# Designing a minibinder against a secreted Pezizales protein

The target was a secreted protein from a fungus of the order Pezizales, or possibly one domain of it.

Target sequence: MKFLEIVSLLLLSATANAAVDGLCSVNGTSGVCISTANCASGGGKSTVGFCPNDPADIRCCTKTACGSGGNCRWTNECSGTSVSNQCPGPGGFKCCQPSSGGSIPTIPANKCKPHVVSNGYIILNQFPGKVHTVWCYANKPGDHGTGTALDLMVQDRNIIGQTIAEWTMNNHARLMVKYIIWGQKIWNVEVDKTPRAWSQWRAMEDRGSDTANHWDHTHISFLPA

Starting 63-residue binder: MKLTFEELMDQLRAVRDGKYPDPLGALLALYKYKLEHFTYDVIPDWQRDDIDVEIEYTYDAIQ

Predicted complex (target, then binder):
């Protein structure tokens, strides 16, 4: 009888430390929590109120112009080319230069409602090169089972998911949006009524993984035609 | 017997928690119940939407 090997998962605890060099966002613009002096030295802009767990001289530093048509963001948020030494803060916060032209994925149209496909392409054309895969119909209960939902797949925890979610919300009437889910939060047209920053969206229960919490895709459910 | 919105959500949690010997069968029964009894004229559309989100999550969780 062969031994069963027990694989122990080591939890790497980067326990709560000061959020210096931590991720932050100013109204959808990706940033890093660093001193105002270091931000200025790196050519960035400091914004108060977006690093609440840090001392007052640590603020959310953004830099929206770098390199050749780029902006500073975390490498896991960059769907283009990350270029070193052009952004304030730690090495992981780099100049993201967009891919030339960018492509959009094909929406699988089989059993996907025609207005969902059509409106899905409106969204994709707004964000060329930003979504790597789209799902619509899946053989399961719910809006994927009726072909009335899209999952727009992005890099895990990339700010582009939030940007797509907010843009889609701001265009909800044209797009026939019922609700949008990103990052463990939901905006529903009936409940929430008016567009608002993602930070003000209704919180959802923690479902135990980034995929289940919608950190790797923007889910959009659509009204019937 | 009529389930409330909260009772249906609790039953979906019970499916995920392993309380049913046939979790897929239980889920599909709850989905059928939702389609038959939670029409748009009975509860607000946002509650119907929240049930649909929970059903999809439960389906994925029991695979």
């Amino acid at each position: 009888m062969k031994f069963l090997e027990i694989v122990s998962l080591l939890l790497l605890s980067a326990t709560a430390n000061a959020a210096v060099d931590g991720l932050c966002s100013v109204n959808g613009t990706s940033g890093v929590c660093i001193s105002t002096a270091n931000c200025a030295s790196g050519g960035g802009k400091s914004t108060v109120g977006f690093c609440p767990n840090d001392p007052a001289d640590i603020r959310c530093c953004t830099k929206t112009a770098c390199g050749s048509g780029g902006n500073c963001r975390w490498t896991n948020e960059c769907s283009g080319t990350s270029v070193s030494n052009q952004c304030p803060g730690p090495g992981g916060f780099k100049c993201c230069q967009p891919s030339s032209g960018g492509s959009i994925p094909t929406i699988p149209a089989n059993k996907c409602k025609p207005h969902v496909v059509s409106n899905g392409y409106i969204i994709l054309n707004q964000f060329p090169g930003k979504v790597h895969t789209v799902w619509c119909y899946a053989n399961k209960p719910g809006d994927h089972g009726t072909g009335t939902a899209l999952d727009l797949m992005v890099q895990d925890r990339n700010i582009i998911g939030q940007t797509i979610a907010e843009w889609t919300m701001n265009n909800h009437a044209r797009l026939m949006v019922k609700y949008i889910i990103w990052g463990q939060k939901i905006w529903n047209v009936e409940v929430d009524k008016t567009p608002r920053a993602w930070s003000q969206w209704r919180a959802m229960e923690d479902r135990g993984s980034d995929t289940a919490n919608h950190w790797d895709h923007t889910h959009i459910s659509f009204l019937p035609a | 017997m009529k389930l409330t919105f909260e009772e249906l959500m609790d039953q979906l949690r019970a499916v995920r928690d392993g309380k049913y010997p046939d979790p897929l069968g239980a889920l599909l029964a709850l989905y059928k119940y939702k389609l038959e009894h939670f029409t748009y004229d009975v509860i607000p559309d946002w509650q119907r939407d929240d049930i649909d989100v929970e059903i999809e999550y439960t389906y994925d969780a029991i695979q």

The target's site combined strand residues (Lys178, Tyr179, Ile181, Asn188), helical residues (Asp143, His144, Glu190, Val191) and loop residues (Lys140, Pro141, Gly142, Arg202, Arg207). The binder met it mainly through its third helix. Below, residues numbered up to 63 are the binder's and higher numbers are the target's.

All structures and binding outcomes were computed, and none was measured. Each design was made from the best one so far, called the parent.

## Design 1

With phenylalanine in place of Asp50, the binder was predicted to associate far less readily than the parent, the starting sequence. Asp50, on helix 3, had formed a salt bridge with the target's Arg202. An aromatic ring cannot replace that charge pairing, which may be why the variant had no reliable bound position.

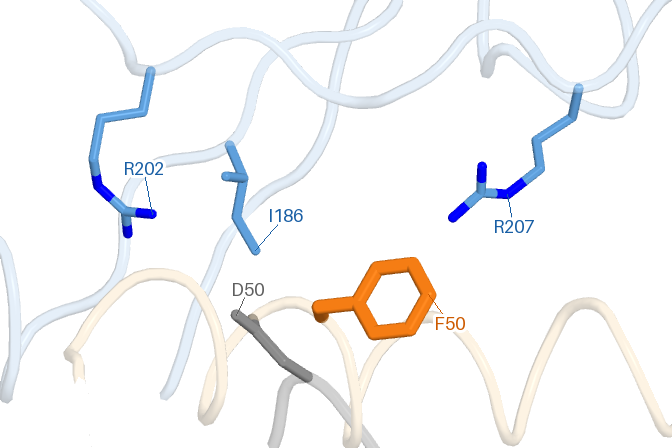
Phenylalanine in place of Asp50 near Ile186, Arg202 and Arg207, with the old side chain gray, the new one orange and target residues blue. The close-ups each come from a single predicted structure, whose polar contacts are dashed; some don't hold up in repeat predictions, and the text doesn't count them.

## Design 2

Alanine in place of Asp52 loosened the predicted hold on the target. This helix 3 aspartate had sat near the target's like-charged Asp143, so removing it might have seemed helpful, yet the variant could not be placed with confidence. Perhaps the position needed a polar group or more than a methyl.

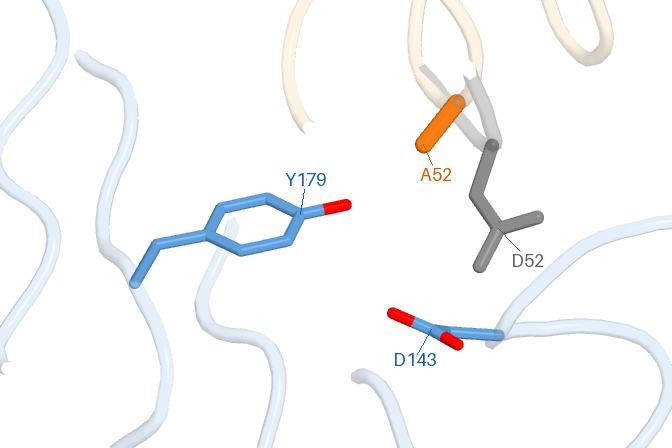
Alanine in place of Asp52, with the target's Asp143 and Tyr179.

## Design 3

Our calculations indicated that glutamine in place of Leu35 favored complex formation, and this design became the parent. Neither residue at this helix 2 position touched the target consistently, so the contacts did not explain the gain.

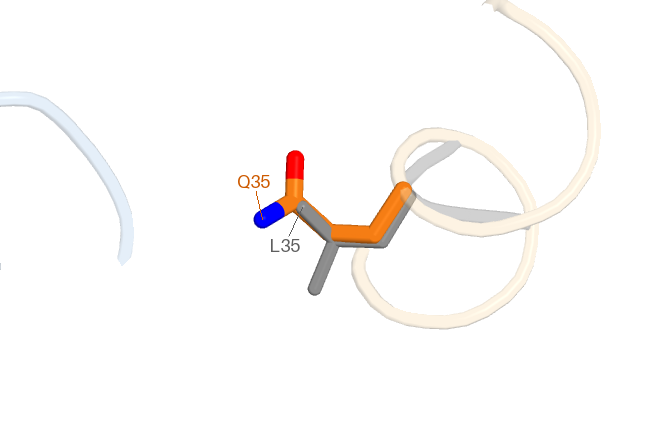
Glutamine in place of Leu35, with no target residue close enough to draw.

## Design 4

Tyrosine in place of Asp45 meant likely much worse binding. Asp45, on helix 3, had rested against the target's Glu190 and hydrogen-bonded to it through the backbone, despite their like charges. The variant's binding mode was uncertain, and the ring may have been too bulky for so close an approach.

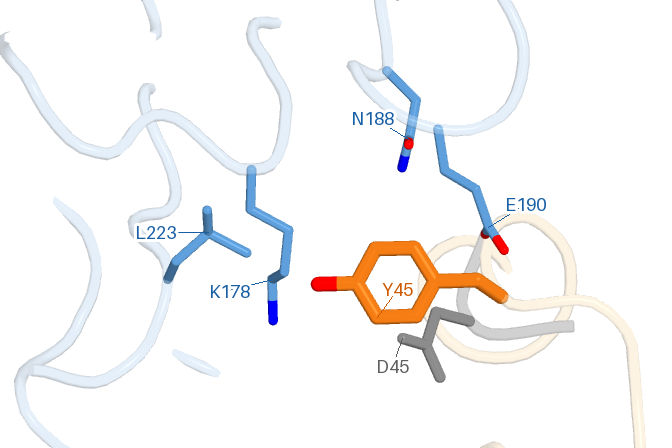
Tyrosine in place of Asp45, laid onto the parent's pose, with the target's Lys178, Asn188, Glu190 and Leu223.

## Design 5

The variant with lysine in place of Glu54 was modelled as associating far less readily than the parent. Glu54, on helix 3, had lain near the target's Glu205 while forming a salt bridge with Arg207. Lysine could complement the first but would repel the second, and no dependable pose emerged, suggesting that the arginine mattered more.

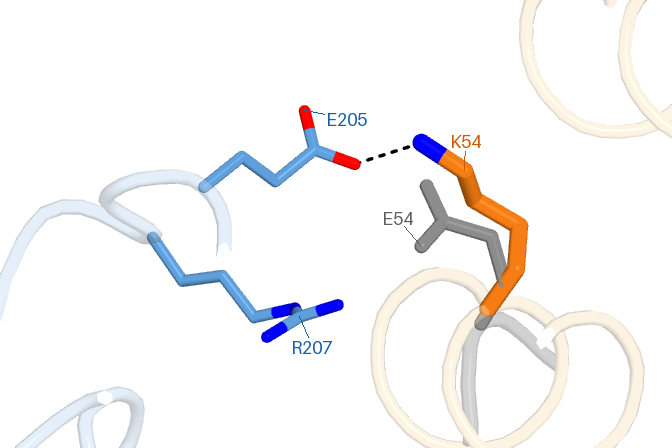
Lysine in place of Glu54, with the target's Glu205 and Arg207.

## Design 6

Lysine in place of Glu56 left the computed grip much weaker than the parent's. Glu56, on helix 3, had both leaned on the target's Lys140 and formed a salt bridge with it. The substitution presumably turned attraction into repulsion, and the complex could not be modelled reliably.

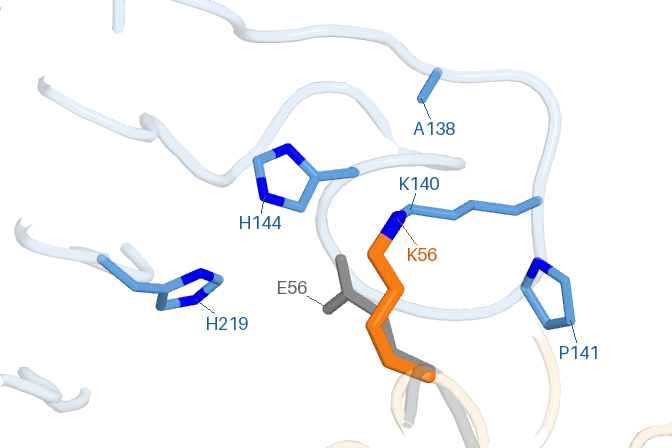
Lysine in place of Glu56, laid onto the parent's pose, with the target's Ala138, Lys140, Pro141, His144 and His219.

## Design 7

Serine in place of Asp45 was calculated to favor the complex and was carried forward. It kept the backbone hydrogen bond to the target's Glu190, removed the like-charge pairing and added another hydrogen bond to that glutamate. A small, neutral hydroxyl donor apparently suited this spot better than an acid or a large ring.

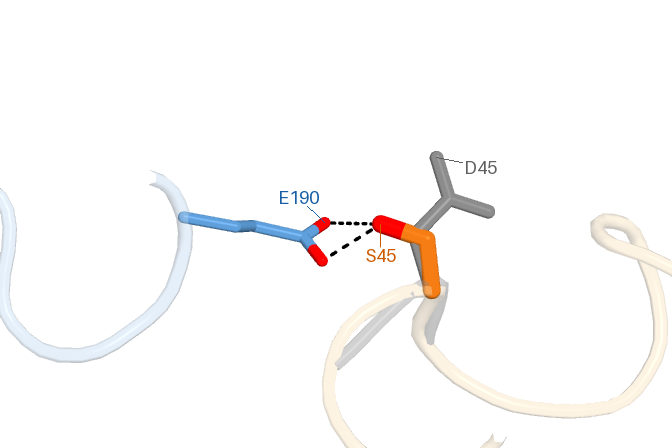
Serine in place of Asp45, with the target's Glu190.

## Design 8

Glutamate in place of Arg13, glutamate in place of Ser45 and arginine in place of Glu56 together pointed to much worse predicted binding, with no credible pose. In the parent, Arg13 on helix 1 had paired with the target's Glu205, Ser45 had hydrogen-bonded to Glu190, and Glu56 had paired with Lys140. Each substitution introduced a charge matching its former partner's, so this design alone could not apportion the loss.

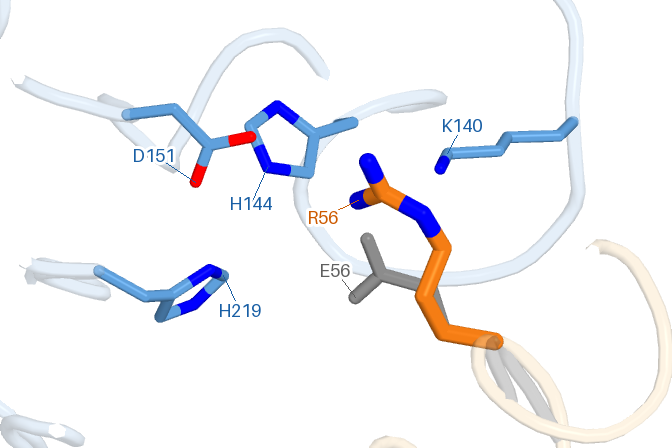
Arginine in place of Glu56, laid onto the parent's pose, with the target's Lys140, His144, Asp151 and His219.

## Design 9

With aspartate in place of Tyr59, predicted association fell far below the parent's. The tyrosine, late in helix 3, had lain against the target's Lys140 and Pro141. The variant found no convincing placement, so a possible charge pair with the lysine seemed a poor exchange for the ring's broad surface.

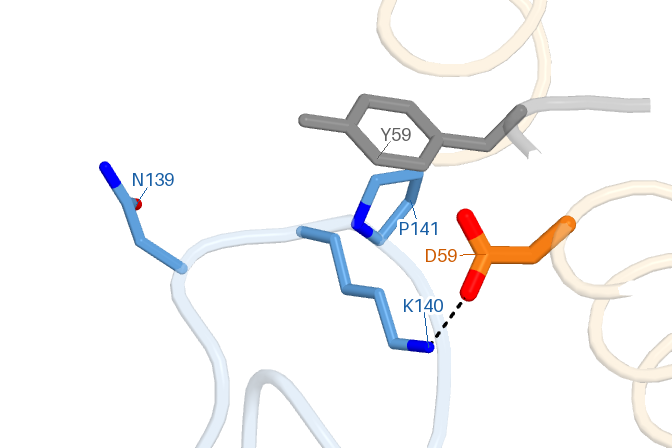
Aspartate in place of Tyr59, with the target's Asn139, Lys140 and Pro141.

## Design 10

Glutamate in place of Ile55 made the modelled hold far looser and left the binder's position unresolved. Ile55, on helix 3, had nestled against the target's Pro141. Proline's nonpolar ring offers a carboxylate nothing in return for shedding water, which probably accounted for the loss.

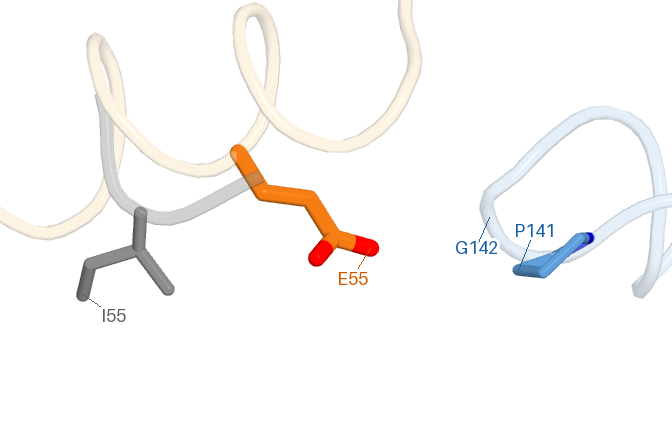
Glutamate in place of Ile55, with the target's Pro141 and Gly142.

## Design 11

In our calculations, arginine in place of Glu56 strongly disfavored complex formation. As with lysine, a positive side chain replaced the salt-bridge partner of the target's Lys140, and no trustworthy pose resulted. This substitution was therefore enough to produce a large loss like that of design 8, though its two companions there remained untested individually.

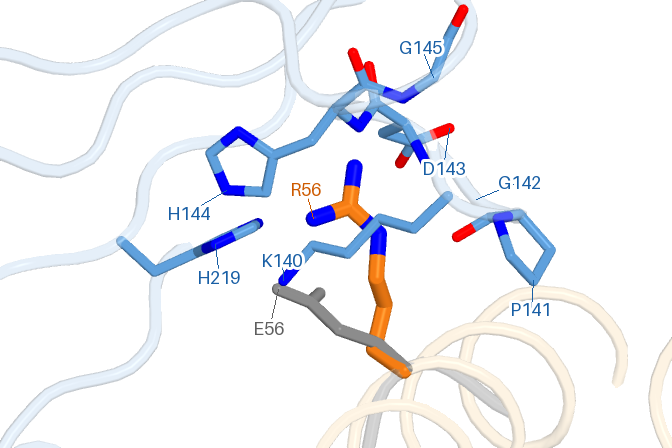
Arginine in place of Glu56, laid onto the parent's pose, with the target's Lys140, Pro141, Gly142, Asp143, His144, Gly145 and His219.

## Design 12

Tyrosine in place of Leu3, serine in place of Lys34 and asparagine in place of Asp52 gave likely better binding, and all three passed into the new parent. Positions 3, in a loop, and 34, on helix 2, made no lasting target contact before or after. Asn52 replaced the like-charge pairing with the target's Asp143 by a hydrogen bond, which alanine could not have offered. Glu54 also no longer sat close to Glu205. The amide was a plausible contributor, but its effect was not isolated.

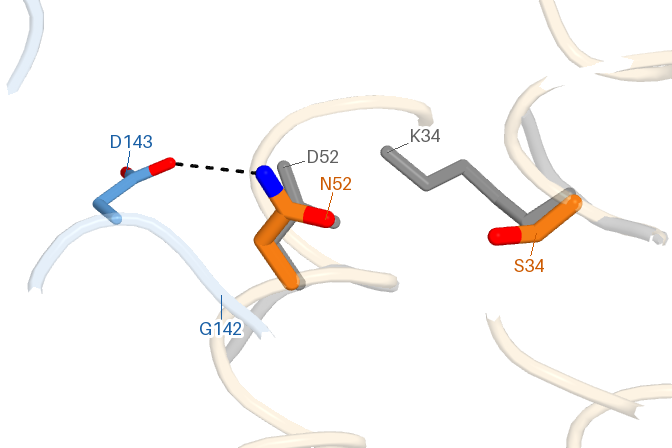
Asparagine in place of Asp52 and serine in place of Lys34, with the target's Gly142 and Asp143.

## Design 13

The binder with tyrosine in place of Phe5 was expected to associate much less readily than the parent. Neither ring on helix 1 engaged the target steadily. Elsewhere, Trp46 lost its packing against the target's Arg202, Asp50 lost its salt bridge to the same arginine, and Glu54 again lay near Glu205. The added hydroxyl may have shifted the binder indirectly.

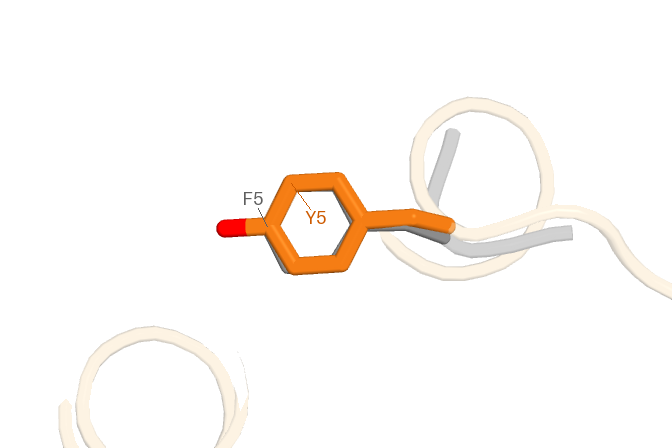
Tyrosine in place of Phe5, with no target residue close enough to draw.

## Design 14

Phenylalanine in place of Leu8 slackened the predicted hold relative to the parent. This helix 1 position stayed out of regular contact with the target. The only contact change was a new hydrogen bond from Glu56 to the backbone of the target's Asp143, which did not account for the decline.

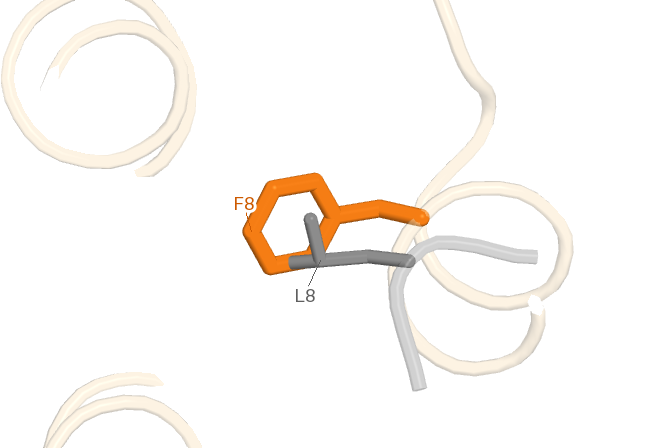
Phenylalanine in place of Leu8, with no target residue close enough to draw.

## Design 15

Valine in place of Leu27, tyrosine in place of Leu28, proline in place of Glu54 and leucine in place of Tyr57 were together calculated to disfavor the complex heavily, leaving its geometry uncertain. On helix 2, Leu27 had grazed the target's Pro141 and Leu28 had rested on it. On helix 3, Glu54 had paired with Arg207 while Tyr57 lay against it. Proline removed that charge pair and could have disrupted the helix, but no single substitution could be blamed.

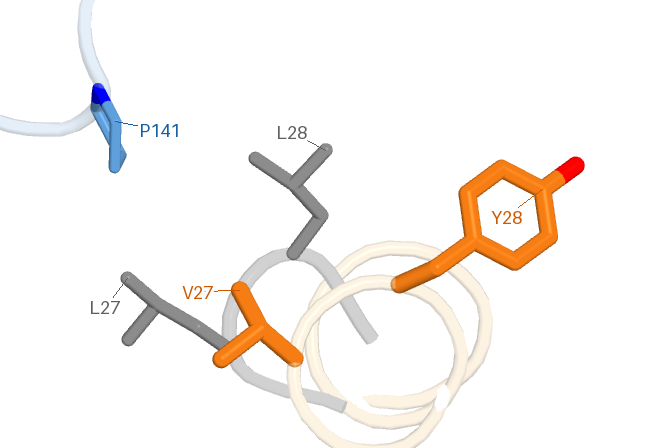
Tyrosine in place of Leu28 and valine in place of Leu27, laid onto the parent's pose, with the target's Pro141.

## Design 16

Tyrosine in place of Phe5, phenylalanine in place of Leu8, leucine in place of Gln35 and threonine in place of Asn52 yielded likely better binding, and all four were kept. The first three positions had no persistent target contact in either design. Thr52 exchanged the hydrogen bond to the target's Asp143 for packing against Gly142. Glu56 stopped packing against Lys140 and His144, and hydrogen-bonded to the backbone of Asp143 while nearing its charge.

Tyr5 and Phe8 had each been unfavorable alone, and Leu35 reversed an earlier gain. Either their effects depended on context or threonine outweighed them, and these designs could not distinguish the two.

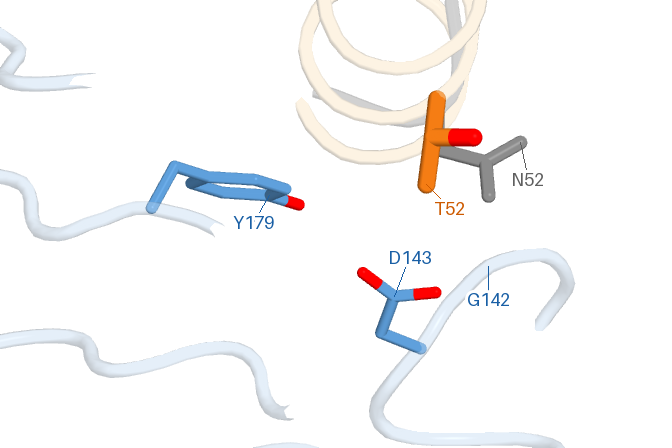
Threonine in place of Asn52, with the target's Gly142, Asp143 and Tyr179.

## The best design

Design 16 was the best overall, with a confidently modelled interface and predicted binding far better than the start's. It differed from the starting binder at Tyr3, Tyr5, Phe8, Ser34, Ser45 and Thr52.

Final sequence: MKYTYEEFMDQLRAVRDGKYPDPLGALLALYKYSLEHFTYDVIPSWQRDDITVEIEYTYDAIQ

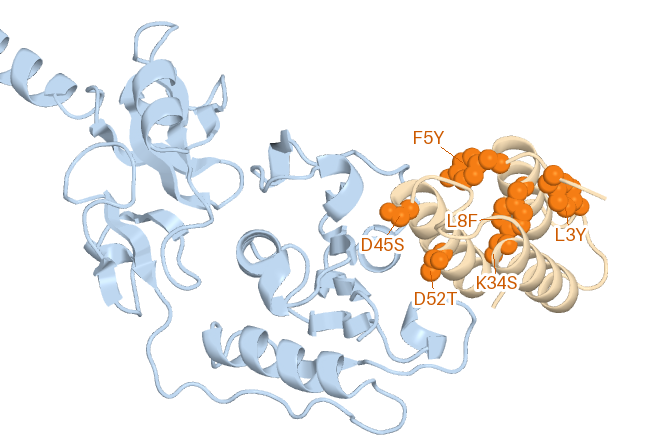
The whole final complex, with the target pale blue, the binder pale orange and side chains differing from the start as orange spheres.

## What the target wanted

The predictions favored a third helix presenting acids to the target's basic residues: Asp49 to Lys178, Asp50 to Arg202, Glu54 to Arg207 and Asp60 to Lys140. They also favored keeping Glu56 by the target's Lys140 to Asp143 segment. Nonpolar and aromatic side chains supplied the packing, with Leu28, Tyr31, Ile55 and Tyr59 around the target's Pro141, Val53 on Tyr179 and Ile181, Trp46 on Val191 and Arg202, and Tyr57 on Arg207. Several of these, including Asp49, Val53 and Asp60, were supported only by their modelled contacts.

Near the target's acids, the predictions preferred modest, neutral polar residues: serine at binder position 45 and, within combined substitutions, asparagine or threonine at 52. They disfavored positive charge at 54 or 56, aromatic rings at 45 or 50, acids at 55 or 59, and alanine at 52. Substitutions away from the interface also shifted predicted binding, and were best judged in the full sequence that carried them.